Designing a nanobody against a TonB family protein from Acidiphilium

How do you cover a surface that mixes greasy side chains with charged residues and exposed backbone? Burying hydrocarbon pays only if the shapes match, and any polar group that loses its water needs a new partner. That is the problem at this site, a stretch of strands, helix and loop on a TonB family protein from Acidiphilium sp. PM. All the structures and binding changes here are computed, not measured.

The target, possibly one domain of the full protein: MHVTQTMRMLGVNGTAFIEFTLAPNGKLLSAQVYRSSGNPLIDRAALDAVRHHRFPPFPGTEDKTFAVPIEIRVGE

The starting nanobody: EVQLVESGGGLVQAGESLRLSCAASGSIDGFLSIGWYRQPPGKQREGVAAIVLGVFRWYAESVKGRFAISKANAKNTVYLQMNSLRPEDTAVYYCKVETPSGNYWGQGTQVTVSS

Predicted complex (target, then binder):
């Protein structure tokens, strides 16, 4: 998670919803902000968190799309 | 398939605390999310708290500052510490996991908070 020093100084908090697509082997194929936190720094940090996460494989042959809420709380 | 077993529910007085446990049958490292929902009497099931991507904690506004979610990976267990309980927290509490393979629910544990 990449929280900038400016975010820490301002005490920025927010929730971004990230939509992402996985191949059955767990490879991340795409990720984008589905619902913005209202703050582009939080949105980018949330998106980076998804991009750095390791996903398990799953059964079947079709790609799947998921969404997760990511709340970022500066100063904790 | 993931099996989930909740425990720790009970009857307490307002202002007291309870800790719920949710033991998973397998590793919780790969879950998209694991957390707690509750169904108050006569109402729809609502989200309470979750751990997302193994690290991010989310809370419903009604419980922020009173409830804390945590995990013990070695035990494949997620906990919900519920402090300063209120009668409106009375509900059946369910553990839920979301994985790339599917979503799974526990059987539920009753929490009753008397005034």
């Amino acid at each position: 998670m990449h929280v900038t020093q400016t975010m820490r100084m301002l005490g920025v908090n927010g929730t971004a919803f990230i939509e992402f697509t996985l191949a059955p082997n767990g490879k991340l194929l795409s990720a984008q902000v589905y619902r913005s936190s209202g703050n582009p720094l939080i949105d980018r940090a949330a998106l980076d968190a998804v991009r750095h996460h390791r996903f398990p494989p799953f059964p079947g042959t079709e790609d799947k799309t998921f969404a997760v809420p990511i709340e970022i709380r500066v100063g904790e | 398939e993931v099996q989930l077993v909740e425990s720790g529910g009970g009857l307490v007085q307002a202002g007291e605390s309870l800790r719920l446990s949710c033991a998973a049958s397998g590793s919780i490292d790969g879950f998209l999310s694991i957390g707690w929902y509750r169904q108050p009497p006569g109402k729809q099931r609502e989200g309470v708290a979750a751990i997302v991507l193994g690290v991010f904690r989310w809370y419903a506004e009604s419980v922020k500052g009173r409830f804390a979610i945590s995990k013990a990976n070695a035990k494949n267990t997620v906990y919900l510490q519920m402090n300063s309980l209120r009668p409106e927290d009375t509900a059946v509490y369910y553990c839920k996991v979301e994985t790339p393979s599917g979503n799974y629910w526990g059987q539920g544990t009753q929490v009753t908070v008397s005034s």

Numbering runs sequentially along each chain, with no antibody scheme. In the starting model, binder L32 in CDR1 rests against target F20, F55 and F66. In CDR2, binder V52 meets target V68, binder L53 meets target V50 and H53, and binder F56 lies on target M1, A49 and I70. Binder P100 in CDR3 nestles among target L22, P56, F58 and F66, with a backbone hydrogen bond to target K64. The binder's own K64, in the framework, forms a salt bridge with target E71 but sits near the like charge of target R73.

Trial 1 is L32Q+S101Q, which according to the structural model greatly decreases binding. The variant cannot be placed reliably, so its contacts are unknown. Binder S101 in CDR3 only grazes target F58 and P59, whereas binder L32 lies against aromatic rings. A polar amide among those rings is a plausible cost, though the two substitutions are not separated.

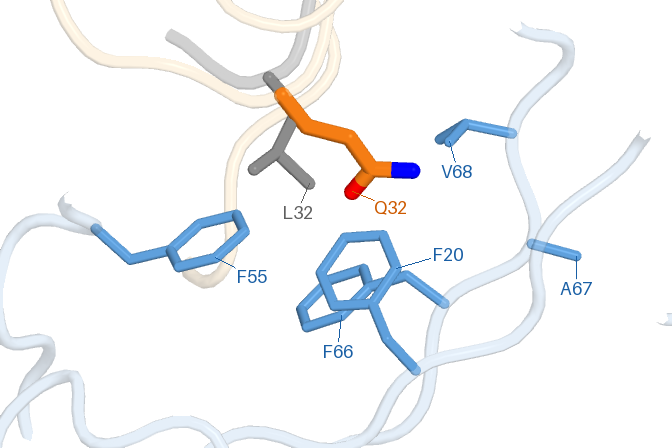
Binder L32Q near target F20, F55 and F66, with the old side chain gray, the new one orange and target residues blue. These views use one predicted model apiece and draw its polar contacts as dashes; the text counts only contacts that most of the models share.

Trial 2 is W58K, and the call is that predicted binding is up. The CDR2 tryptophan only brushes target E71, and the lysine brushes target P69 and E71. A positive charge near that glutamate may suit the spot better than a large, little-used ring, although the lysine shows no salt bridge. W58K is carried forward.

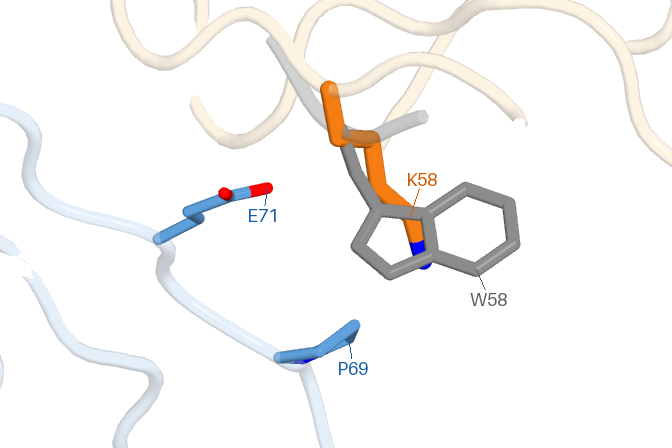
Binder W58K beside target P69 and E71.

Trial 3, D29S+L53R, ranks far lower for predicted binding than the best design so far. Beforehand, binder D29 in CDR1 hardly reaches target H53, while binder L53 sits against target V50, H53 and I70. The variant has no dependable pose. My suspicion falls on putting a charged arginine into a largely nonpolar spot, but D29S could contribute.

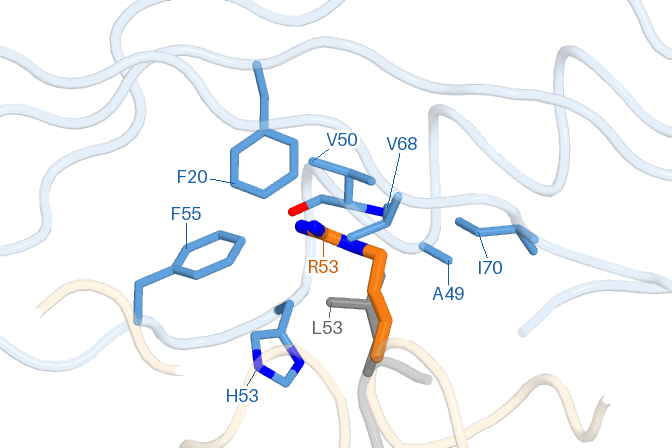
Binder L53R, laid onto the earlier design's pose, near target V50, H53, F55 and I70.

Trial 4 is D29I+P100L, which in the model sharply weakens binding. Binder position 29 just skims target H53 either way. The leucine keeps the proline's packing partners and adds target F55, but the backbone hydrogen bond to target K64 disappears, and binder L32 comes off target F20. Proline's compact, rigid ring may hold CDR3 in a shape that extra hydrocarbon cannot make up for.

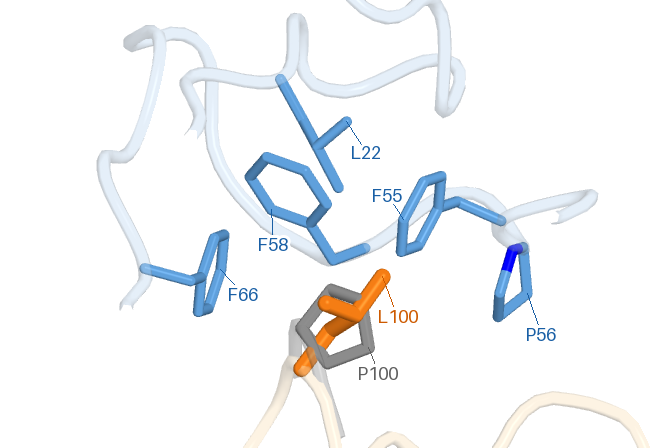
Binder P100L among target L22, F55, P56, F58 and F66.

For trial 5, G30T, the prediction is roughly flat. The CDR1 glycine lightly touches target H53, R54 and P56. Threonine makes a backbone hydrogen bond to target H53 and leans on target P56. The added contacts bring no clear benefit, perhaps because dehydrating polar groups offsets them, and the glycine stays.

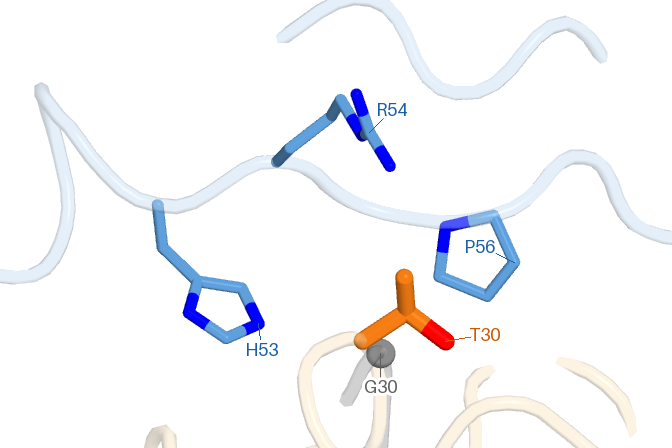
Binder G30T beside target H53, R54 and P56.

In trial 6, F56I ranks far below the best design so far for computed binding. In that design the phenylalanine spans target A49, I70 and I72, and of these isoleucine reaches only I70. Binder G30, F31 and L53 gain backbone hydrogen bonds to target H53, without rescuing the result. This patch seems to need the reach of a broad ring, which a short branched side chain lacks.

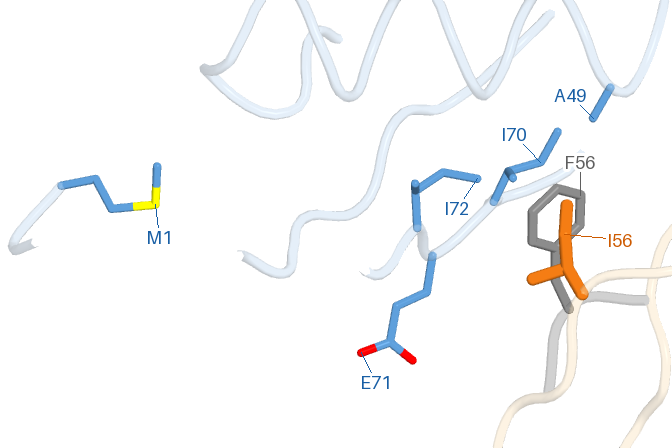
Binder F56I near target A49, I70 and I72.

Trial 7 is L32I+R57T, and according to the model it increases binding. The isoleucine keeps leucine's partners, target F20, F55 and F66, and CDR2 position 57 only grazes target E71 before and after. Elsewhere, binder F31 gains a backbone hydrogen bond to target H53, and binder L53 and P100 both settle against target F55. That suggests a snugger overall seating, though neither substitution can claim it alone. Both are kept.

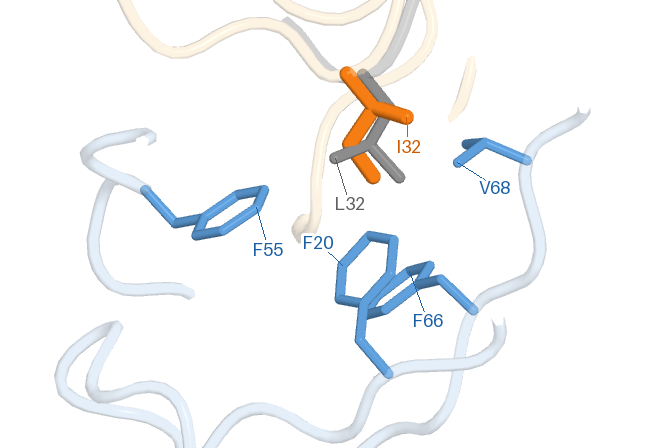
Binder L32I among target F20, F55, F66 and V68.

Trial 8 applies G30T to this updated design, and predicted binding comes out about level. The threonine again turns glancing contacts into a backbone hydrogen bond to target H53 and packing against target P56. Binder T57 also picks up a hydrogen bond to target R73. Extra hydrogen bonds evidently need not improve a design, and the substitution is left out.

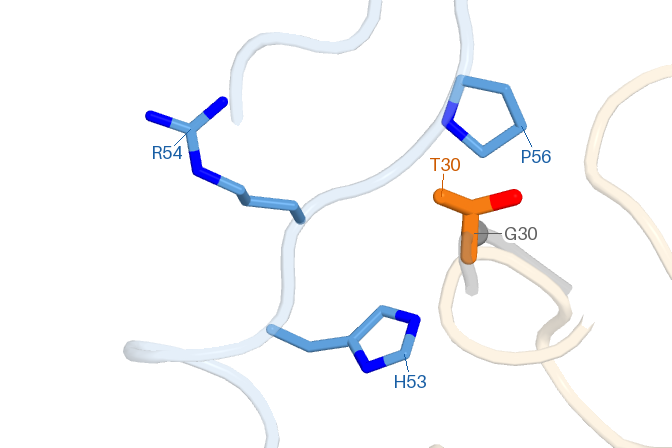
Binder G30T with target H53, R54 and P56.

Trial 9, G30R+P100F, falls far behind the best design so far in predicted binding. No trustworthy pose emerges. Binder G30 ordinarily skims the target loop from H53 to P56, and binder P100 fits closely against target L22, F55, P56, F58 and F66. Both replacements are much larger, so crowding is a reasonable guess, as is the loss of proline's backbone constraint.

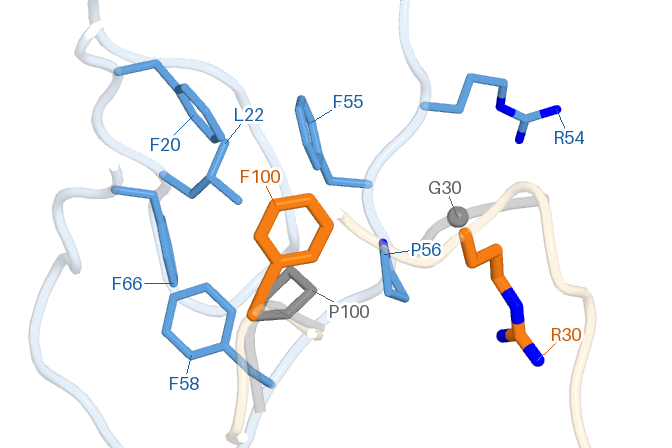
Binder P100F and G30R, laid onto the earlier design's pose, near target L22, R54, F55, P56, F58 and F66.

Trial 10 is D29W+S101L, which the model expects to reduce binding severely. The original residues are peripheral, with binder D29 brushing target H53 and R54, and binder S101 brushing target F58, P59 and K64. The variant cannot be positioned with confidence, so contacts do not explain the loss. Small polar residues may simply suit these edges better than bulky greasy ones.

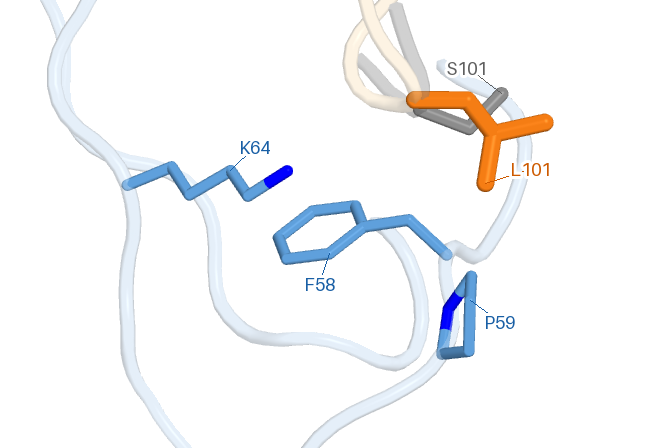
Binder S101L near target F58, P59 and K64.

For trial 11, G30W+P100L, the call is that modelled binding is far down. Again there is no reliable pose to inspect. Tryptophan adds great bulk where glycine lies close to the target loop, and leucine replaces the well-seated proline. P100L also features in the large loss of trial 4, which makes it a suspect, although neither trial tests it alone.

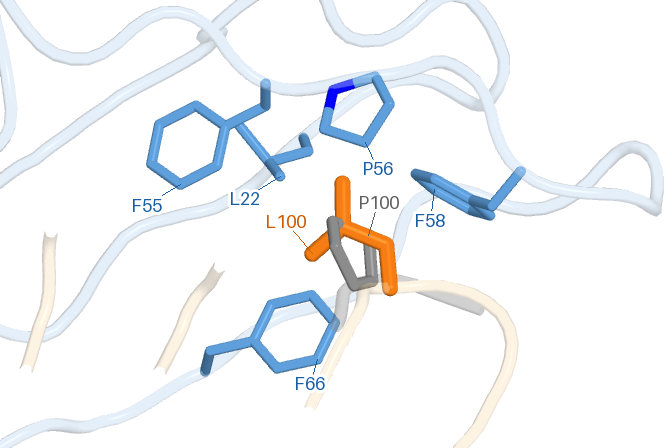
Binder P100L with target L22, F55, P56, F58 and F66.

In trial 12, F56W+P100V ranks lower for predicted binding than the best design so far. Tryptophan preserves the contacts with target A49, I70 and I72. Valine retains the backbone hydrogen bond to target K64 and packing against target P56, F58 and F66, but lets go of target L22 and F55. Binder I32 also loses target F20 and F55, and binder F31 loses its hydrogen bond. A regained salt bridge between binder K64 and target E71 apparently cannot offset the looser packing, which either substitution might cause.

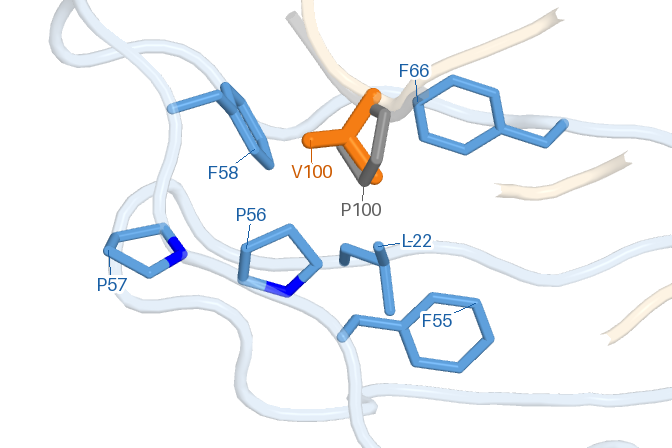
Binder P100V near target L22, F55, P56, F58 and F66.

Trial 13 is V55R+T99V, which strengthens binding according to the model. In CDR2, binder V55 has no persistent target contact, and the arginine only just reaches target A49. In CDR3, position 99 grazes target F66 as either residue, while binder P100 loses its packing against target F55. These contacts do not account for the gain, which might involve loop shape or solvation. Both substitutions go forward.

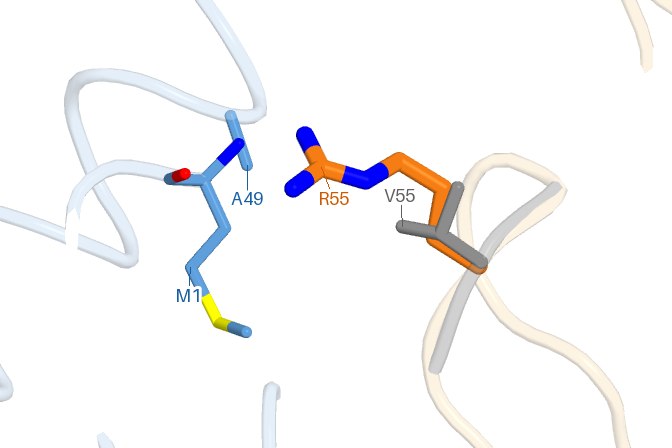
Binder V55R near target M1 and A49.

For trial 14, K58W+S101T, predicted binding is down. Binder K58 by now rests on target P69, as does the tryptophan, and the threonine firms up serine's light touch on target P59. Binder V52 gains target P69, binder E98 gains target F66, and binder K64 pairs with target E71. However, binder L53 loses target A49, binder F56 loses target I72, and binder F31 loses its hydrogen bond to target H53. The result agrees with the preference for lysine in trial 2, though S101T may share the blame.

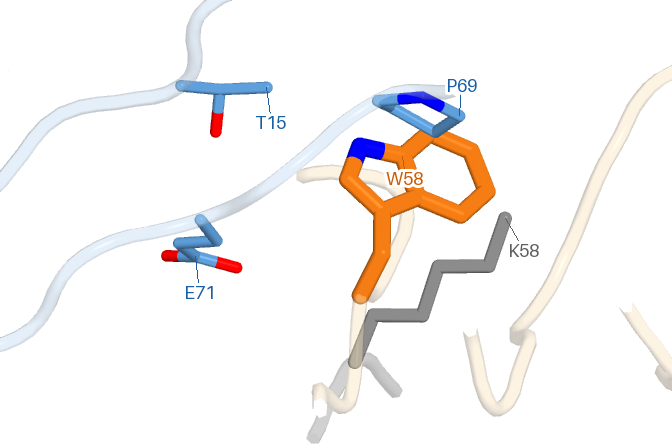
Binder K58W near target T15, P69 and E71.

Trial 15, G30T+S33A, ranks about equal to the best design so far for computed binding. The threonine makes its familiar backbone hydrogen bond to target H53 and contact with target P56. Binder position 33 in CDR1 has no lasting contact with the target as serine or alanine. Neither substitution is adopted.

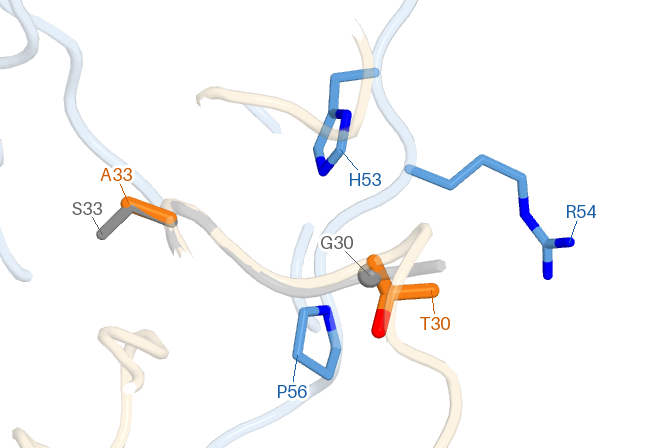
Binder G30T and S33A with target H53, R54 and P56.

Trial 16 is G30T+G54W, and in the structural model it increases binding. The threonine hydrogen-bonds to target H53 through the backbone and now lies against target R54 as well as P56. In CDR2, binder G54 skims target H53, while the tryptophan finds no stable target contact. Since G30T is about neutral in its other trials, the tryptophan may act indirectly, perhaps by shaping the loops, but it is never tested alone. Both are kept.

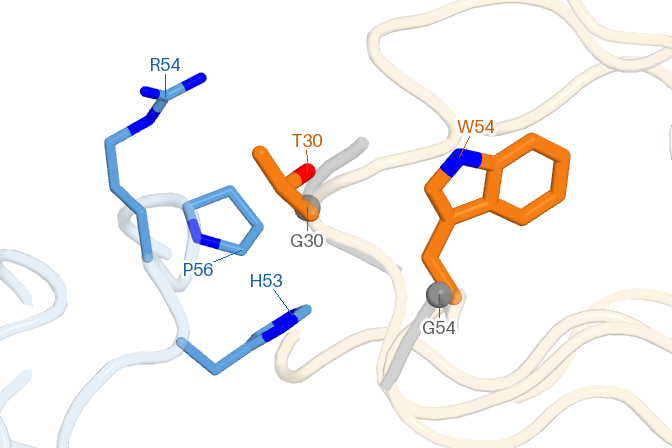
Binder G30T and G54W with target H53, R54 and P56.

The best design overall carries G30T+L32I+G54W+V55R+R57T+W58K+T99V. Its predicted binding is far better than that of the starting nanobody, and its interface is modelled with confidence.

Its sequence is: EVQLVESGGGLVQAGESLRLSCAASGSIDTFISIGWYRQPPGKQREGVAAIVLWRFTKYAESVKGRFAISKANAKNTVYLQMNSLRPEDTAVYYCKVEVPSGNYWGQGTQVTVSS

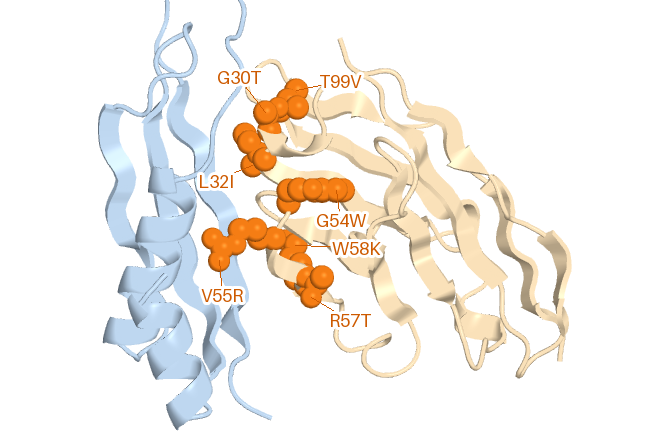
The whole final complex, with the target pale blue, the binder pale orange and side chains that differ from the start as orange spheres.

For this target, the predictions favor a closely fitted nonpolar center. That means an aliphatic residue at binder position 32 against target F20, F55 and F66, leucine at binder 53 against target A49, V50, H53 and F55, and phenylalanine at binder 56 across target A49, I70 and I72. They also favor proline at binder 100, against target L22, P56, F58 and F66, with its backbone hydrogen bond to target K64. Every variant replacing that proline fares worse, although each carries a second substitution. Around the center, binder V52 covers target V68, binder T30 and F31 make backbone hydrogen bonds to target H53, and lysine is preferred to tryptophan at binder 58, near target P69 and E71.

The predictions argue against shrinking the ring at binder 56 to isoleucine and, on the weaker evidence of paired substitutions, against polar or charged residues at binder 32 and 53 or extra bulk at binder 29, 100 and 101. They favor keeping the central packing intact over trading it for another hydrogen bond or salt bridge.